# Fitting a minibinder to Immunity protein 51

A leucine sits between a histidine and an aspartate on a loop of our target, Immunity protein 51 from Mycobacteriaceae, and the strands of an 85-residue minibinder gather around it. All structures and binding changes here are computed, not measured.

Target sequence: MSADERRFWRTDTCSVWVGYDDDGALVFTGEDSGHLDGYEYEVTVGADQFDELRRALGADPAADVVDLVCRHAEEIMARGERTWLHDRGIERGFRSY

Starting binder: NKLEEKERAKELIKKLYRNAEHEKYGGAILVTLRKSEISKEDRELLLRYTKRAKGVDFFEAKNKKGETIFILQIGEDFAFKVLFN

In silico complex, binder last:
């Protein structure tokens, strides 16, 4: 994970960070310590999707997408980042450890 | 038929919410399931339904012990419409 990660979302049982990976993709990294011994995951949005992400959030075409998603964290987390991206037709990757 | 399948999927989601462990995940509800808590047929139903539905997602993950678990993630609007109506 990049050293430039920002805290995206935090509850009693879940912490999510967001940042850029080495390829310039947007990565949400989450840890859920809740049920079933917890799980860790990554949700990845490639740089080729950034214009669509900006349009979905009504942002300037040059907006920094890490900063952008952090400003809209409540909207995104009303569904969860995987679900929100899916609902907007934004291609995303998913890994769980 | 597809309308019947959509209704079966919604009823299954309600049943899992009522009967399985869940927690808040932002504005959404996160239902976590062991393999033993959901049949293969029901997993397949949810996968088909959530592929096209908005506001709800169903996917496989691994817990910290490396065990397969299933996550039903129910967005806030979907929950109001389907669970809390």
């Amino acid at each position: 994970m990049s050293a430039d990660e920002r805290r995206f979302w935090r509850t009693d049982t879940c912490s999510v960070w967001v940042g850029y990976d080495d390829d310039g993709a947007l990565v949400f990294t989450g840890e859920d310590s809740g049920h079933l011994d917890g799980y860790e995951y990554e949700v990845t949005v490639g740089a080729d999707q950034f214009d669509e992400l900006r349009r979905a959030l009504g942002a300037d075409p040059a907006a920094d997408v890490v900063d952008l998603v952090c400003r809209h964290a409540e909207e995104i987390m009303a569904r969860g980042e995987r679900t929100w991206l899916h609902d907007r037709g934004i291609e995303r990757g998913f890994r769980s450890y | 038929n597809k309308l019947e399948e959509k209704e079966r999927a919604k009823e299954l989601i309600k049943k899992l919410y009522r009967n399985a462990e869940h927690e808040k995940y932002g504005g959404a509800i996160l239902v976590t399931l062991r393999k033993s808590e959901i049949s293969k047929e029901d997993r397949e139903l949810l996968l088909r339904y959530t592929k096209r539905a908005k506001g709800v997602d169903f996917f496989e993950a691994k817990n910290k012990k490396g065990e397969t678990i299933f996550i039903l993630q129910i967005g806030e609007d979907f929950a109001f419409k389907v669970l809390f109506n």

Design 1. The predicted consequence of E23L is preserved binding. On the binder's first strand, Glu23 lies near the like-charged target Asp32, whereas leucine packs against target Asp32, Gly34 and His35. Binder Glu21 loses its hydrogen bond to that histidine, perhaps offsetting the relief. The swap is not kept.

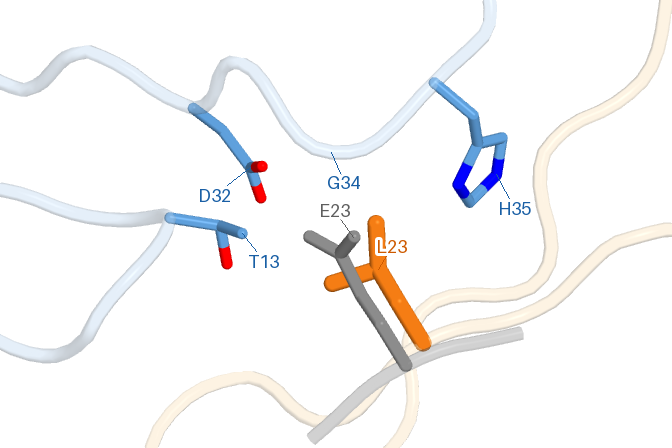
E23L near target Asp32, Gly34 and His35, with the old side chain gray, the new one orange and target residues blue. Dashes in these pictures mark polar contacts in a single prediction; some don't hold up in repeat predictions, and the text doesn't count them.

Design 2. With Q73E, the binder is expected to bind more readily. Both side chains hydrogen-bond from the fourth strand to target Thr83, but glutamate trades a bond to the target's Arg79 backbone for one to its Thr83 backbone. A charged acceptor may suit this spot despite nearby target Glu81. The swap carries forward.

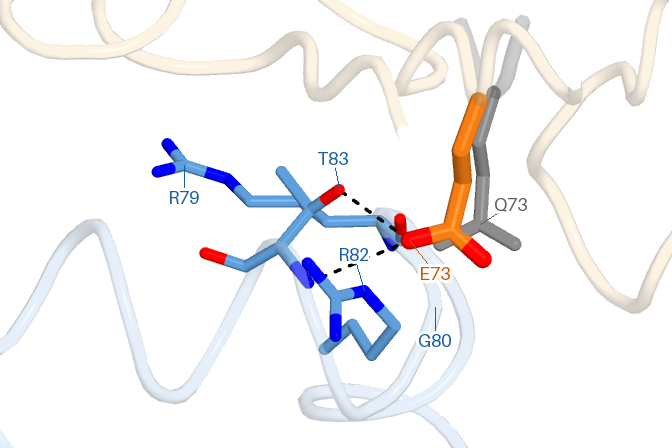
Q73E beside target Arg79, Gly80 and Thr83.

Design 3. We see K51M/K64T next, and modelled binding drops. Binder position 51 keeps its backbone bond to target His86. In a binder loop, Thr64 lacks lysine's salt bridge to target Glu31 and its packing against Glu40. That loss is a plausible cause, though not tested alone. Neither swap stays.

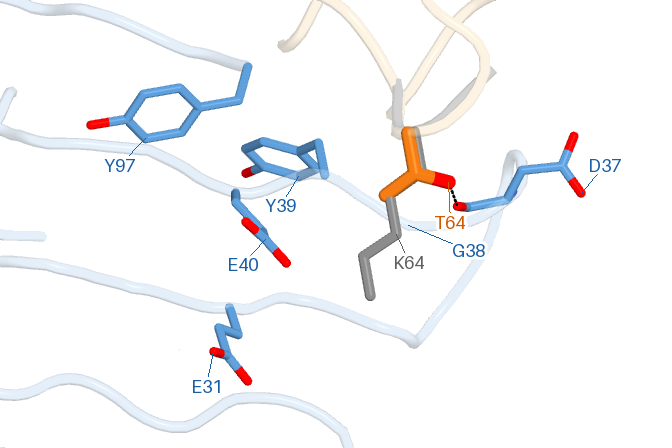
K64T near target Glu31, Gly38 and Glu40.

Design 4. Y25R/L33M improves predicted binding. On the first strand, Arg25 retains tyrosine's contacts with target Cys14, Met77 and Tyr41, and turns a hydrogen bond with target Glu81 into a salt bridge. Binder position 33 only grazes target Leu36 either way, so the new charge pair is the likelier explanation, without proof. Both swaps carry forward.

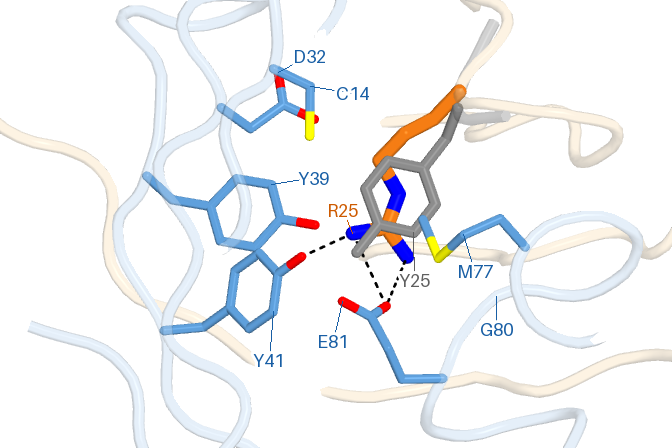
Y25R among target Cys14, Tyr41, Met77 and Glu81.

Design 5. After E21D/H22E/F59Y/E73D, the binder is predicted to hold on far more loosely than the best design so far. Previously, binder Phe59 lay against target Arg82 and Phe94, and binder Glu73 bonded to target Thr83. An added hydroxyl or a shortened acid could disturb these contacts, but the binder cannot be placed reliably enough to tell. All are discarded.

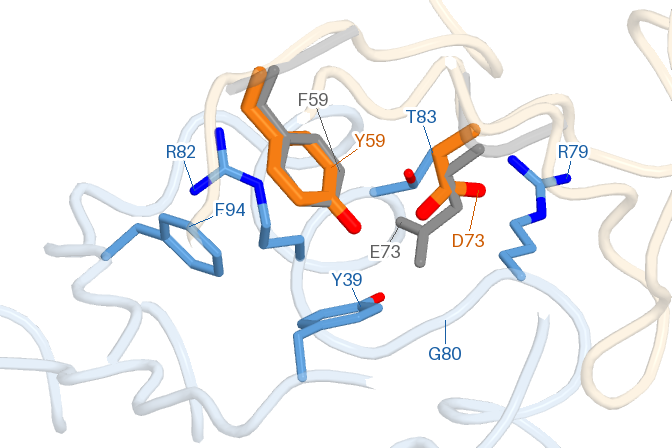
E73D and F59Y with target Arg82, Thr83 and Phe94.

Design 6. With N63D, computed binding deteriorates. Asn63, on the binder's third strand, hydrogen-bonds to the backbone of target Leu36. Aspartate lacks the amide donor, loses that bond and brings negative charge beside target Asp37. A new salt bridge from binder Arg34 to that aspartate apparently cannot compensate, and asparagine stays.

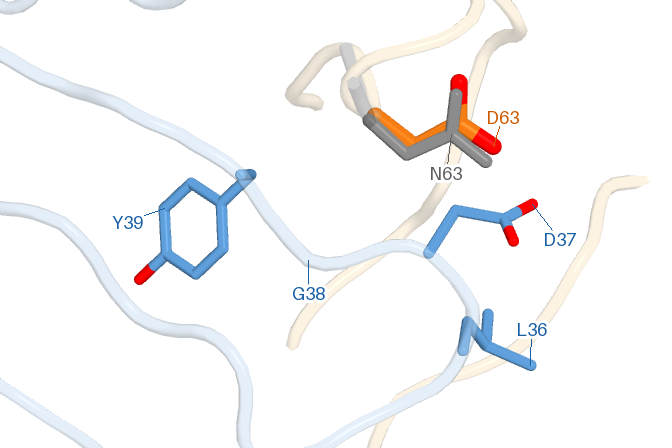
N63D beside target Leu36 and Asp37.

Design 7. The consequence of E21R/R25E/K54H/K64R is greatly weakened predicted binding. Binder Arg64 pairs with target Glu31 and Glu40, but binder Glu25 gives up arginine's contacts with target Cys14, Tyr41, Met77 and Glu81. Charge reversal in that acidic neighbourhood is a reasonable suspect among these swaps. None is kept.

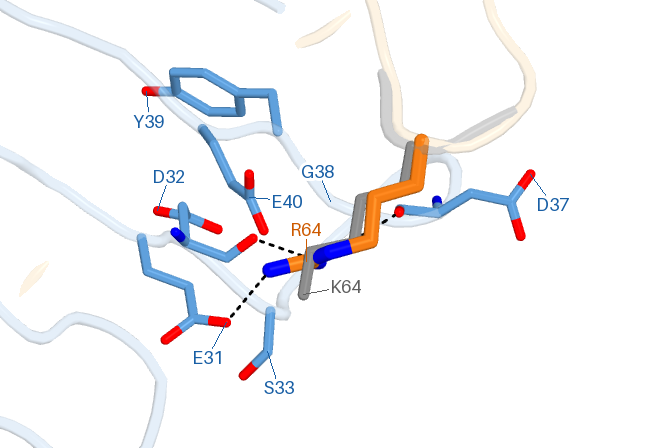
K64R near target Glu31, Gly38 and Glu40.

Design 8. Carrying E23K, the binder is expected to bind much as before. Lysine removes the like-charge pairing with target Asp32 and rests against target Gly34 and His35, but loses glutamate's bond to the histidine's backbone. New salt bridges elsewhere bring no clear gain, and glutamate remains.

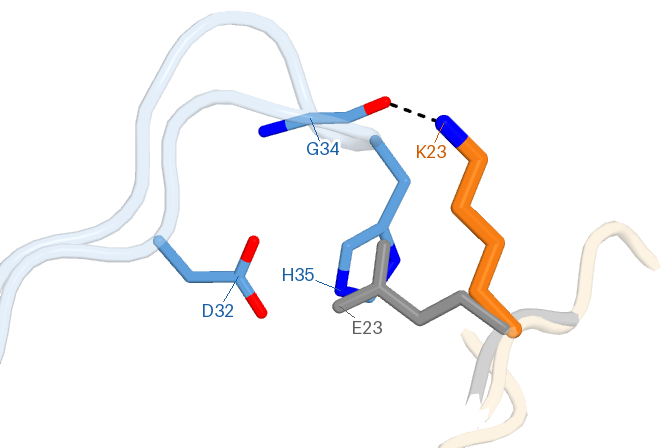
E23K near target Asp32, Gly34 and His35.

Design 9. Next comes D57L/F59D, and modelled binding drops sharply. On the third strand, Asp57 had formed salt bridges with target Arg82 and Arg92, while binder Phe59 covered target Arg82 and Phe94. Removing both that charge and that ring may undo the patch, although no trustworthy arrangement emerges to confirm it. Both swaps are dropped.

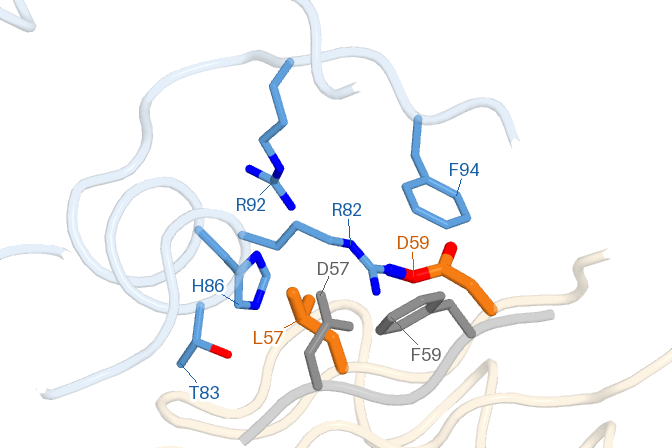
D57L and F59D with target Arg82, Arg92 and Phe94.

Design 10. T32F improves predicted binding. Threonine on the binder's second strand packs only against target Leu36, while phenylalanine also reaches target His35 and Tyr39. The broad ring probably fills space that threonine leaves open. Binder Arg25 also switches its salt bridge from target Glu81 to Asp32. The swap carries forward.

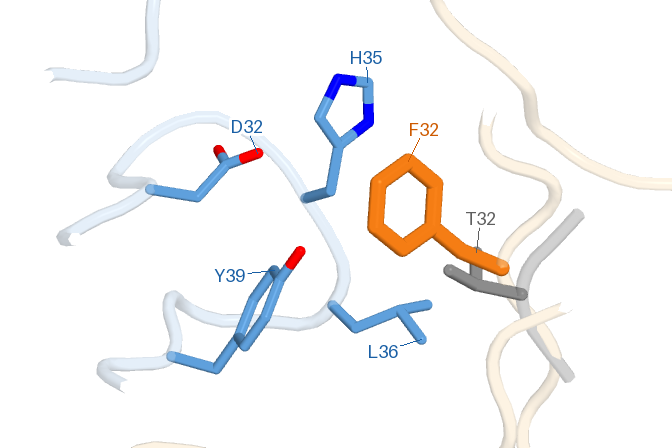
T32F beside target His35, Leu36 and Tyr39.

Design 11. After K51E, the binder is predicted to hold on about as tightly as the best design so far. This second-helix position bonds to target His86 through its backbone, which probably explains why reversing the charge matters little. Lysine stays.

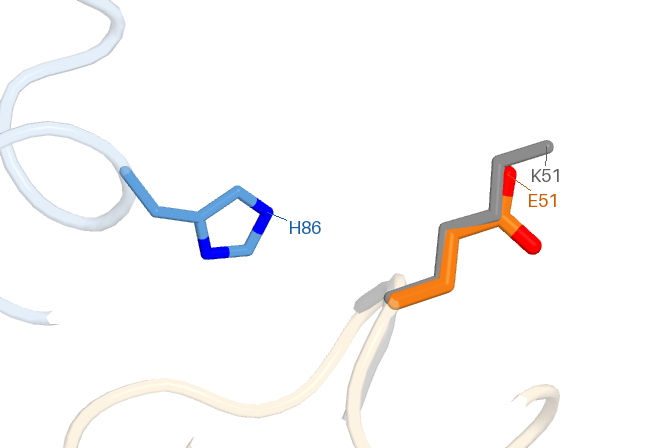
K51E beside target His86.

Design 12. With K14R/L30N/D57S/I69M, computed binding improves. Binder Ser57 exchanges salt bridges to target Arg82 and Arg92 for a hydrogen bond to Thr83. Binder Met69 lies against target Leu36 and Tyr39, as isoleucine did, while binder positions 14 and 30 make little or no contact. Elsewhere, binder Ala53 gains a backbone bond to target His86, binder Ala61 meets target Tyr39, and binder Arg25 returns to target Glu81. No single swap can take the credit, and all carry forward.

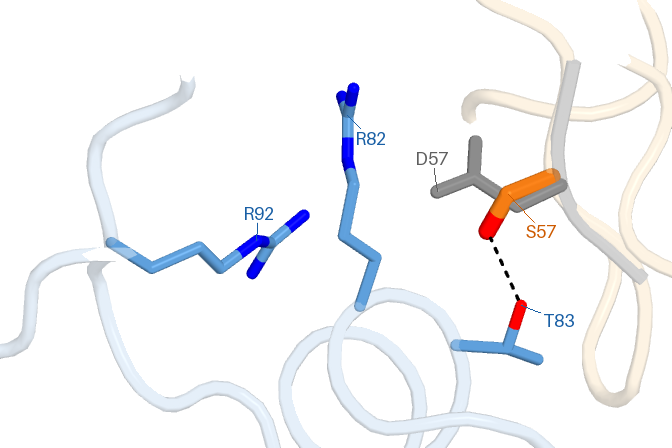
D57S near target Arg82, Thr83 and Arg92.

Design 13. The predicted consequence of K65R/E73Q is much weaker binding. In the binder's loop, Arg65 loses lysine's salt bridge to target Asp37. Binder Gln73 still bonds to target Thr83, but without a charge. Design 2 suggests that this reversion hurts, and the lost bridge may add to the cost. Neither swap is kept.

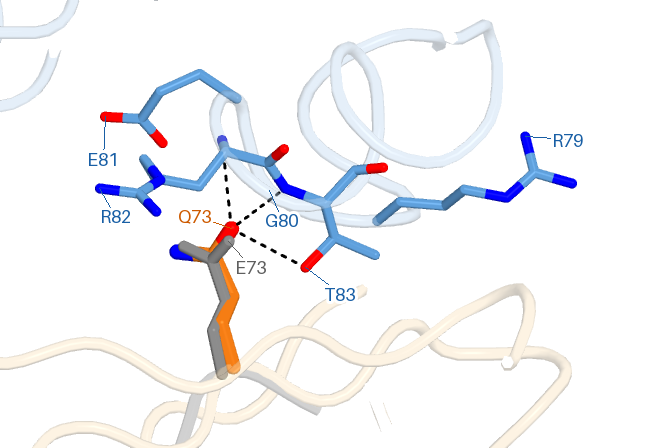
E73Q beside target Gly80, Arg82 and Thr83.

Design 14. Given F32D/R34Y/K54N/K65D, the binder is expected to bind far less readily. Binder Asp32 loses the ring's contact with target Tyr39, and binder Asp65 faces target Asp37 with a like charge in place of a salt bridge. Both may contribute, since binder positions 34 and 54 keep their packing partners. The set is discarded.

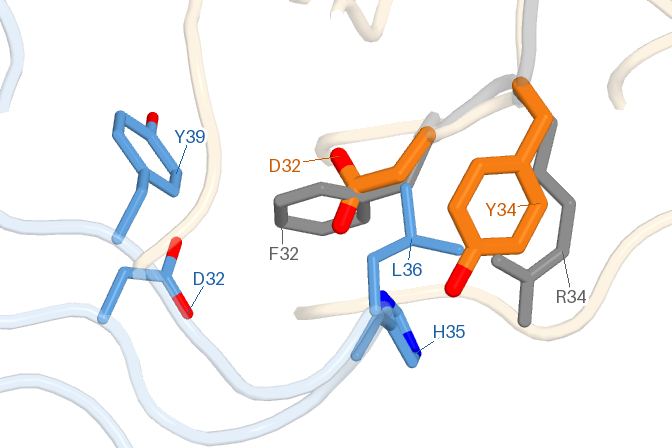
F32D and R34Y near target His35, Leu36 and Tyr39.

Design 15. E21F follows, and modelled binding holds steady. This binder loop position trades a hydrogen bond to target His35 for packing that extends to target Gly34, apparently an even exchange. Glutamate stays.

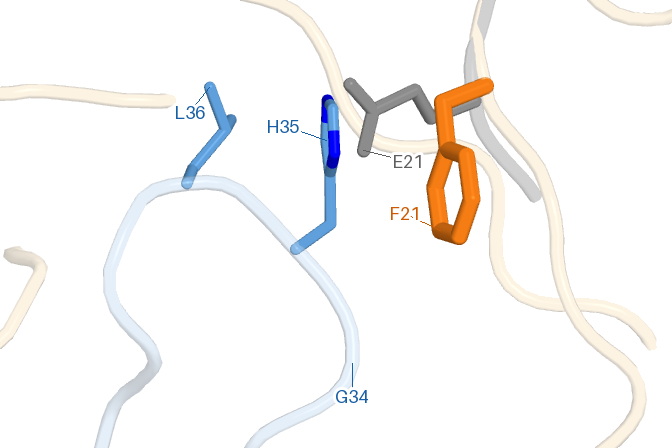
E21F beside target Gly34 and His35.

Design 16. E23N/N63L weakens predicted binding. Binder Asn23 bonds to the target's Gly34 backbone instead of its Thr13 and His35. Binder Leu63 touches target Tyr39 but cannot hydrogen-bond through its side chain to target Leu36, echoing design 6. Binder Phe32 and Arg34 also lose their packing on that leucine, suggesting a looser hold on its loop. Neither swap stays.

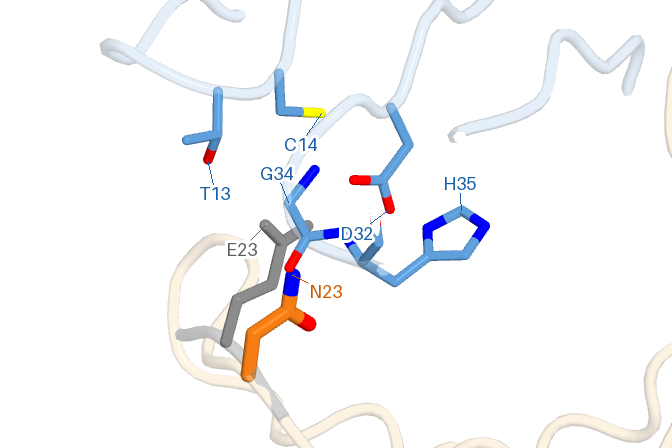
E23N near target Thr13, Gly34 and His35.

The best overall is design 12, carrying K14R/Y25R/L30N/T32F/L33M/D57S/I69M/Q73E. Its interface is confidently modelled, and its predicted binding is far better than the starting binder's.

Final binder: NKLEEKERAKELIRKLYRNAEHEKRGGAINVFMRKSEISKEDRELLLRYTKRAKGVSFFEAKNKKGETMFILEIGEDFAFKVLFN

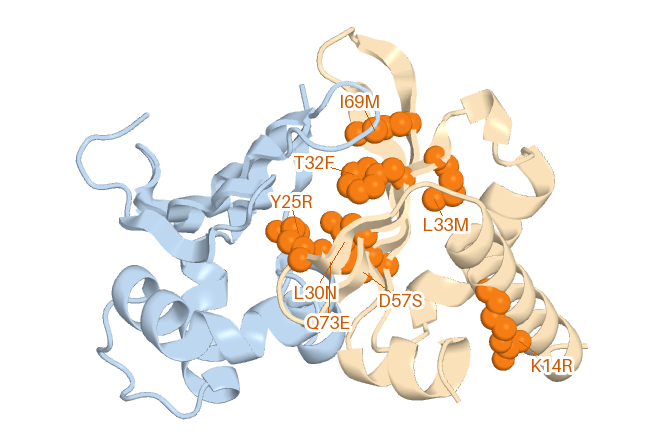
The final complex, with the target pale blue, the binder pale orange and changed side chains as orange spheres.

The predictions favor an aromatic ring at binder position 32, against target His35, Leu36 and Tyr39, and asparagine at binder position 63, bonding to that leucine's backbone. They also favor glutamate at binder position 73, beside target Thr83. Single swaps support each of these choices.

Less directly, grouped swaps favor binder Arg25, Lys64 and Lys65 facing target Glu81, Glu31 and Asp37, respectively, and binder Phe59 against target Arg82 and Phe94. Binder positions 21, 23 and 51 tolerate the single swaps tried, and the salt bridges at position 57 appear dispensable. The predictions argue against acids at binder positions 25, 32, 59, 63 and 65, although only position 63 is tested that way alone, and against loosening the hold on the target's Leu36 loop.